# Designing a nanobody against a RelE/StbE toxin

The surface this binder covers combines a strand near the target's N-terminus, a neighbouring helix and the loops beside them. The target is a type II toxin-antitoxin mRNA interferase toxin of the RelE/StbE family, from Candidatus Peregrinibacteria.

Target sequence: MRIRIINTLPKFDKNWDSLSKESQTRAFKTIELFRVNPLHPSLRLHRLHGHLKKYWSISVDLHIRIILRFEGDTAHFFSIGTHALYKKK

Starting nanobody (VHH): EVQLVESGGGTVQPGGSLRLSCEVSGTSKKILREGWDRQAPGKQRELVATINNGDITFYADSVKGRFAISRDKDKNTVYLEMNNLKPEDTAVYYCDVQIPPGGGGGFEYSWGQGTQVTVSS

Numbering runs sequentially along each chain, without an antibody numbering scheme. All structures and outcomes here are computed predictions, untested by experiment. Each candidate adds mutations to the baseline, the best design so far, and is compared with it. Mutations are always in the nanobody.

## The target's strand and helix

Q: What does R33A/G106L do? In CDR1, R33 lies against target F28 and forms a salt bridge with E32; in CDR3, G106 hydrogen-bonds to target T8 through its backbone.

A: The candidate is expected to be a much weaker binder, and cannot be placed reliably on the target. Losing the salt bridge or crowding the strand with leucine could be responsible.

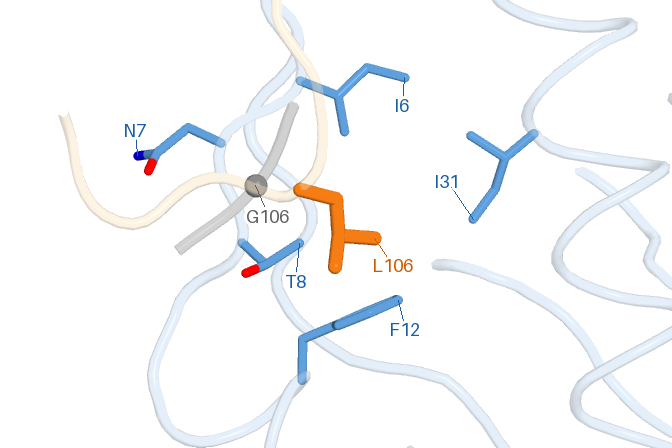
G106L near target I6, N7 and T8, with the old side chain gray, the new one orange and target residues blue. Dashes in these pictures mark polar contacts in a single prediction; the text follows the consensus of the predictions, so the two can differ.

Q: How does Q98M/Y109Q fare? Both lie in CDR3. Q98 has no lasting contact, while Y109 pairs backbones with target R4 and rests against R4, I6 and R35.

A: A much weaker binder is expected. The model finds no dependable complex, leaving the cause open.

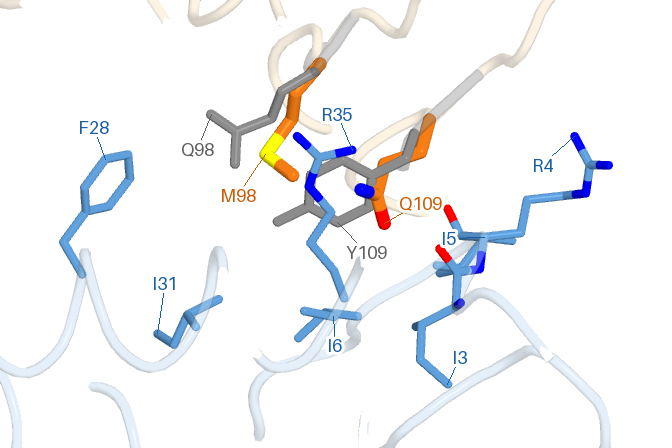
Y109Q and Q98M, overlaid on the earlier pose, near target R4, I6, F28 and R35.

Q: What about T50G/Y109I? T50, in CDR2, only grazes target E32 and R35, and Y109 lies against R4, I6 and R35.

A: This is expected to be about as strong a binder, so the baseline stays. G50 makes no steady contact, while I109 keeps the backbone bond and the contacts with R4 and R35. Binder F58 gains target F28 and binder Q98 bonds to E32, perhaps offsetting the lost I6 contact.

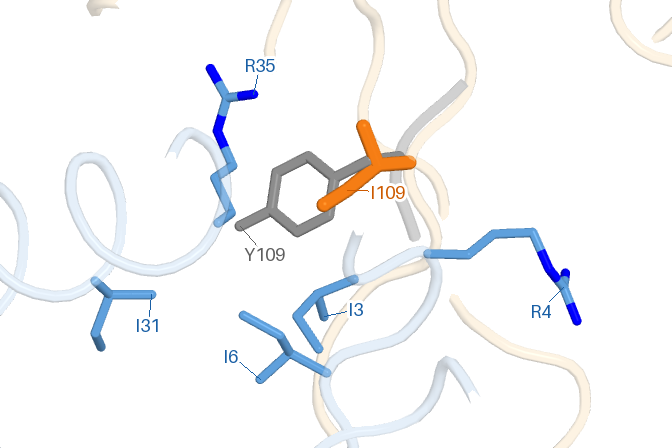
Y109I beside target R4, I6 and R35.

Q: What follows from R33L/G105A? R33 meets target F28 and E32, and G105, in CDR3, pairs backbones with target T8.

A: The candidate is expected to be a stronger binder and becomes the baseline. Binder L33 only brushes target E32 and R35, A105 keeps the backbone bond, and binder Y109 gains a hydrogen bond to E32. The old salt bridge seems dispensable. Alanine may steady the loop, but neither mutation is tested alone.

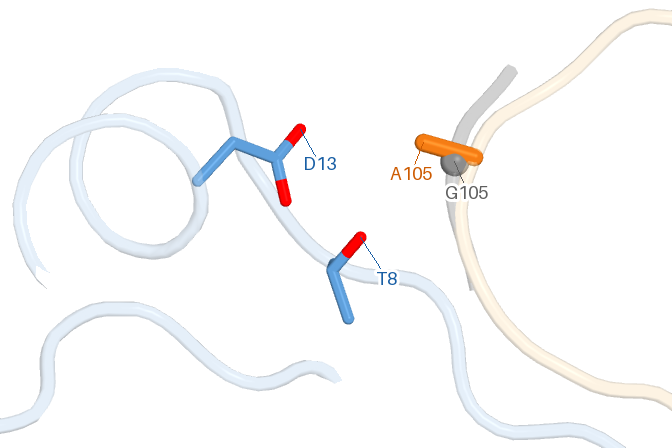
G105A near target T8 and D13.

## CDR3 along the strand

Q: What happens with F107D/Y109F? F107, in CDR3, pairs backbones with target I6. Y109 contacts target R4, I6 and R35 and now hydrogen-bonds to E32.

A: Expect a much weaker binder, with no trustworthy placement. Aspartate may be a poor neighbour for nonpolar I6, and phenylalanine lacks tyrosine's hydrogen-bonding hydroxyl.

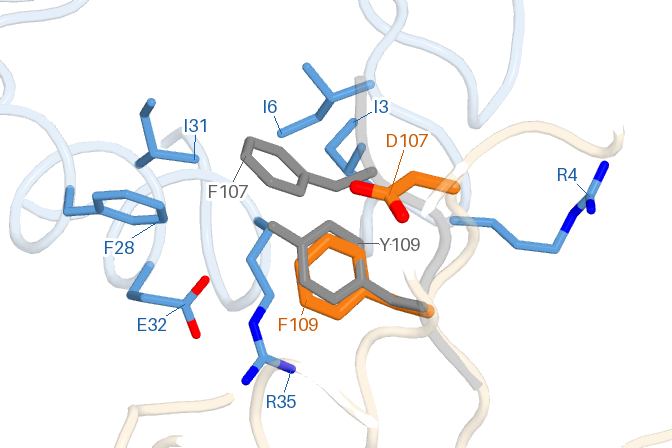
F107D and Y109F, overlaid on the earlier pose, near target I6, F28, E32 and R35.

Q: And F58Y/Y109L? F58, in CDR2, leans on target K29, while Y109 spans target R4, I6, E32 and R35.

A: This too is expected to be a much weaker binder, and its position is uncertain. The similar isoleucine was tolerated at 109, which casts some suspicion on Y58, though the baseline has since changed.

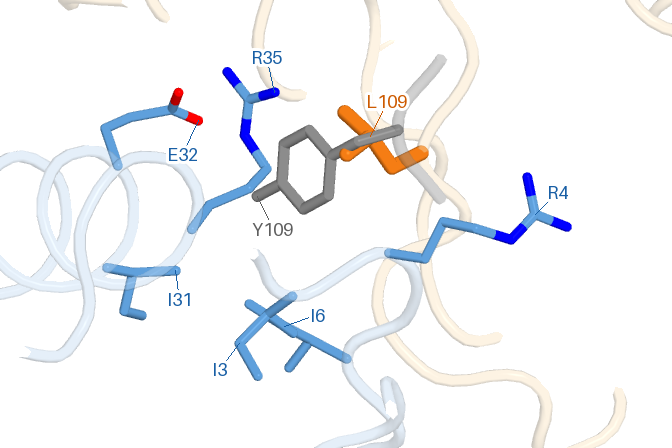
Y109L among target R4, I6, E32 and R35.

Q: What is the effect of G106E/F107V? G106 skims target I6 and T8, and F107 bonds to the backbone of I6.

A: The expectation is a much weaker binder, without a settled complex. Glycine permits backbone angles that glutamate disfavours, so the loop may bend poorly. Losing the ring at 107 could also matter.

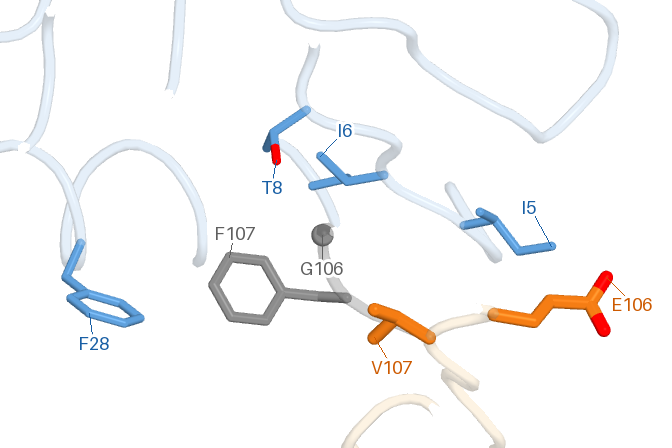
G106E and F107V, overlaid on the earlier pose, near target I5, I6, T8 and F28.

## Around target D13, K29 and R35

Q: How does D96W/A105H compare? D96, in CDR3, forms a salt bridge with target R35, and A105 pairs backbones with target T8.

A: It is expected to be a weaker binder and is set aside. H105 keeps the backbone bond, while W96 rests against R35 without balancing its charge. The binder's framework D37 switches its salt bridge from target R2 to R35 and loses touch with V36. Removing the acid at 96 plausibly costs more than the ring returns, although histidine may contribute.

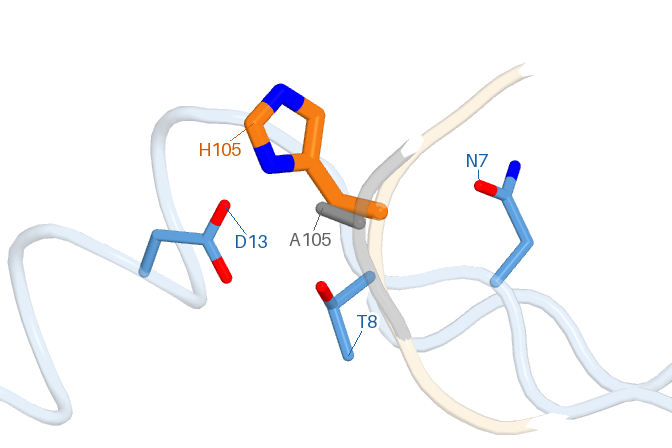
A105H near target N7, T8 and D13.

Q: What does F58L/A105N do? F58 lies against target K29, and A105 bonds to the backbone of target T8.

A: A stronger binder is expected, and both mutations enter the baseline. L58 touches target E32 as well as K29. N105 keeps the T8 bond and adds a hydrogen bond to target D13, whose carboxylate suits an amide donor. Binder R45 also gains a backbone hydrogen bond to target N37. Either mutation could explain the gain.

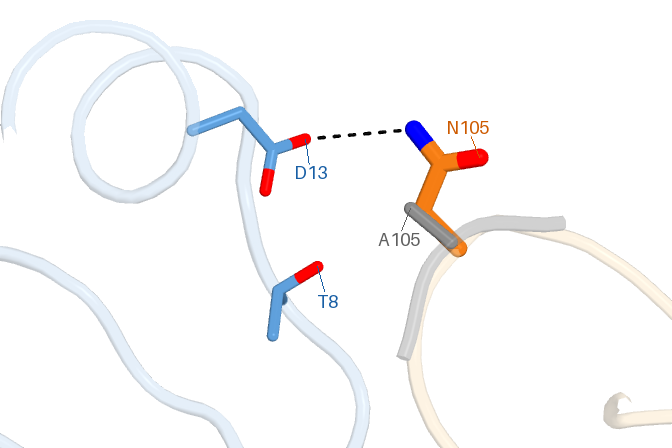
A105N beside target T8 and D13.

## The loop beside target T8

Q: What comes of N105A/G106Y? N105 bonds to target T8 and D13, while G106 lightly touches target I6 and T8.

A: The result is expected to be a much weaker binder, with no reliable fit. Alanine cannot make the side-chain bond to D13, but it served in an earlier baseline, so bulky Y106 is the likelier problem.

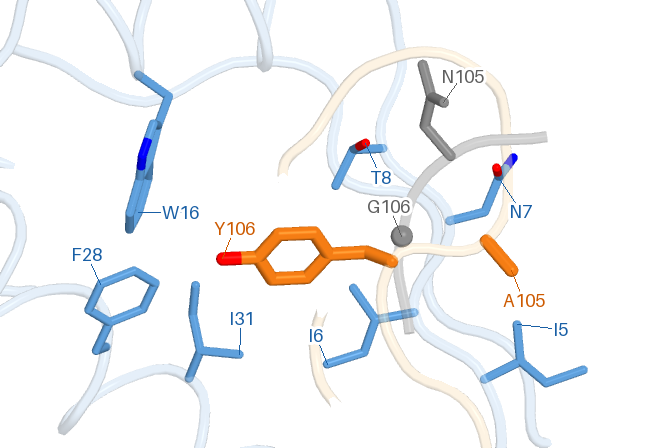
N105A and G106Y near target I6, T8, F28 and I31.

Q: How about G106T/F107Y? G106 brushes target I6 and T8, and F107 pairs backbones with I6.

A: This candidate is expected to be a weaker binder and is not kept. T106 grazes target I5, I6 and N7, and Y107 retains the backbone bond. Further away, binder Y94 loses target R2 and binder W111 loses target I3, hinting that the changed loop shifts the framework.

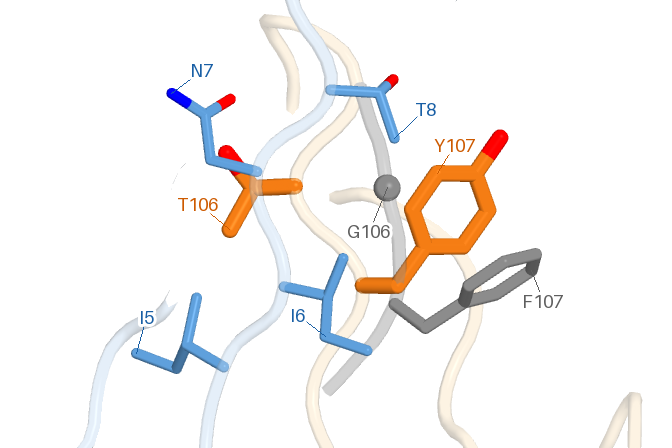
G106T and F107Y along target I5, I6, N7 and T8.

## The helix face and its neighbours

Q: What happens with L33Y/L58F? Binder L33 now rests on target F28, and L58 on target K29 and E32.

A: A much weaker binder is expected, and the model cannot position it with confidence. Earlier baselines accommodated F58, so tyrosine crowding the helix is the more plausible cause.

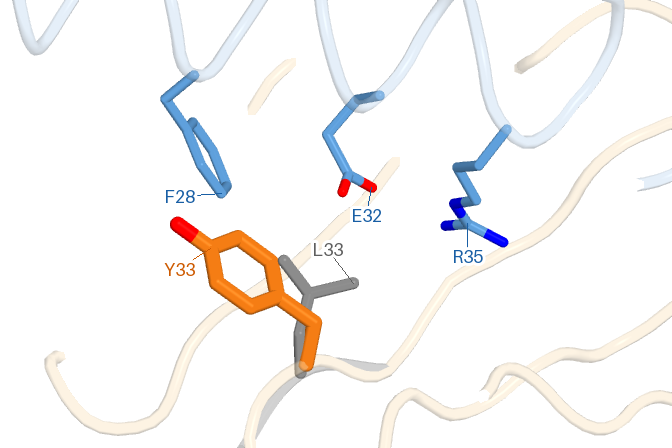
L33Y, overlaid on the earlier pose, near target F28, E32 and R35.

Q: What about L58D/D96E? L58 contacts target K29 and E32, and D96 forms its salt bridge with target R35.

A: This is expected to be a much weaker binder, with no credible arrangement on the target. D58 might attract K29 but repel E32, and the longer E96 may fit R35 less well.

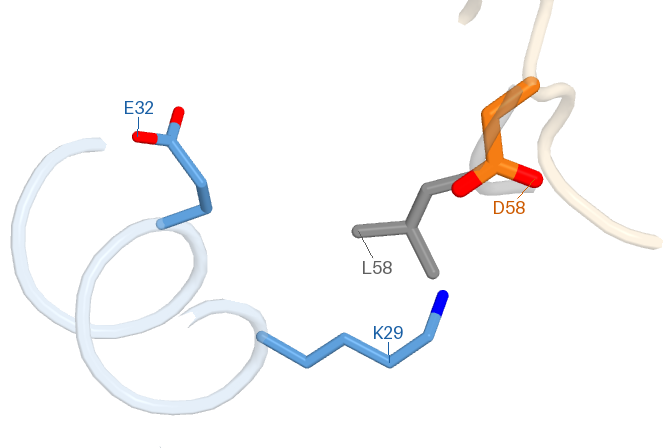
L58D beside target K29 and E32.

Q: How does Q98M/Y109S fare? Q98 just reaches target E32. Y109 pairs backbones with target R4, lies against R4, I6 and R35, and hydrogen-bonds to E32.

A: It is expected to be a stronger binder and takes over as the baseline. M98 settles against target F28, a good nonpolar partner, while S109 keeps only the backbone bond. Binder L33 moves from F28 to E32, which binder L47 and T50 also engage, though binder D37 loses its salt bridge to target R2. Small serine may give the interface room to adjust. Q98M fared badly alongside Y109Q on the starting design, so context appears to matter.

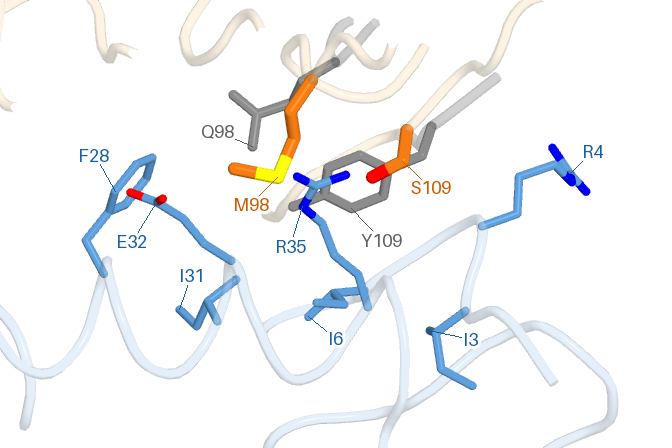
Q98M and Y109S near target R4, F28, E32 and R35.

Q: What does G106V/F107Y do? G106 skims target I6 and T8. F107 bonds to the backbone of I6 and now nestles against target I6, F28 and I31.

A: Expect a much weaker binder, whose placement is unresolved. Branched valine may strain the loop, and tyrosine could push a hydroxyl into a nonpolar patch.

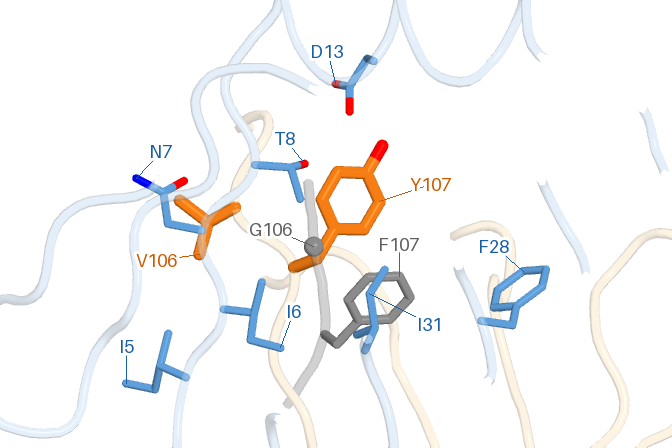
G106V and F107Y near target I6, T8, F28 and I31.

Q: And L33Y/S109D? Binder L33 lies against target E32, and S109 pairs backbones with target R4.

A: This is expected to be a much weaker binder, lacking a dependable bound structure. Tyrosine at 33 is again suspect, though D109 might also be repelled by target E32.

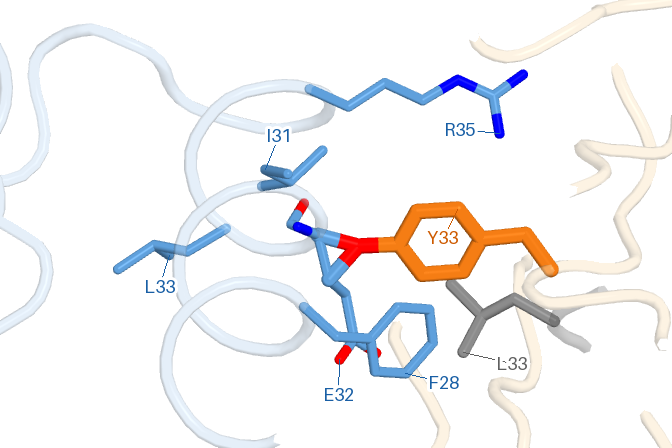
L33Y near target F28, I31, E32 and R35.

## What this target wants

The best design carries R33L/F58L/Q98M/G105N/Y109S. Its modelled interface is confident, and it is expected to be a much stronger binder than the starting nanobody.

Final sequence: EVQLVESGGGTVQPGGSLRLSCEVSGTSKKILLEGWDRQAPGKQRELVATINNGDITLYADSVKGRFAISRDKDKNTVYLEMNNLKPEDTAVYYCDVMIPPGGGNGFESSWGQGTQVTVSS

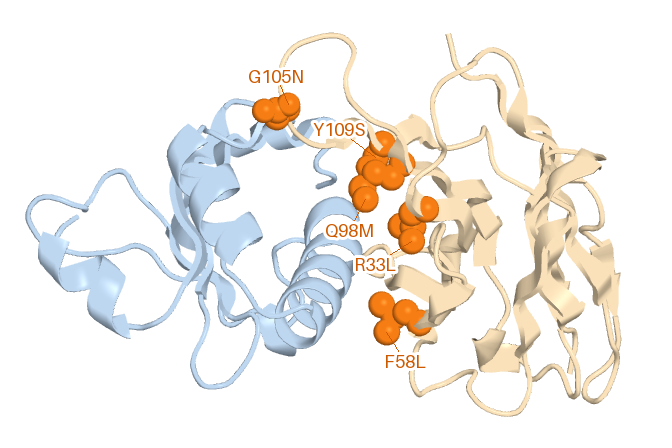
The whole final complex, with the target pale blue, the binder pale orange and side chains that differ from the start as orange spheres.

The predictions favor a CDR3 that pairs backbones with the target, joining binder 105, 107 and 109 to target T8, I6 and R4. Around that pairing, they favor asparagine at 105 for target D13, glycine at 106, phenylalanine at 107 for target I6, F28 and I31, and small serine at 109 together with methionine at 98 against F28.

Along the helix, the favored residues are leucines at 33 and 58, threonine at 50 bonding to target E32, and aspartate at 96 opposite target R35. Framework D37, Q44, R45, L47 and W111, never mutated here, complete the interface around target R2, R4, V36 and N37.

The predictions argue against replacing G106, F107 or D96, against tyrosine at 33, and against tyrosine or aspartate at 58. Because mutations always come in pairs, these preferences remain inferences, best supported where they recur with different partners.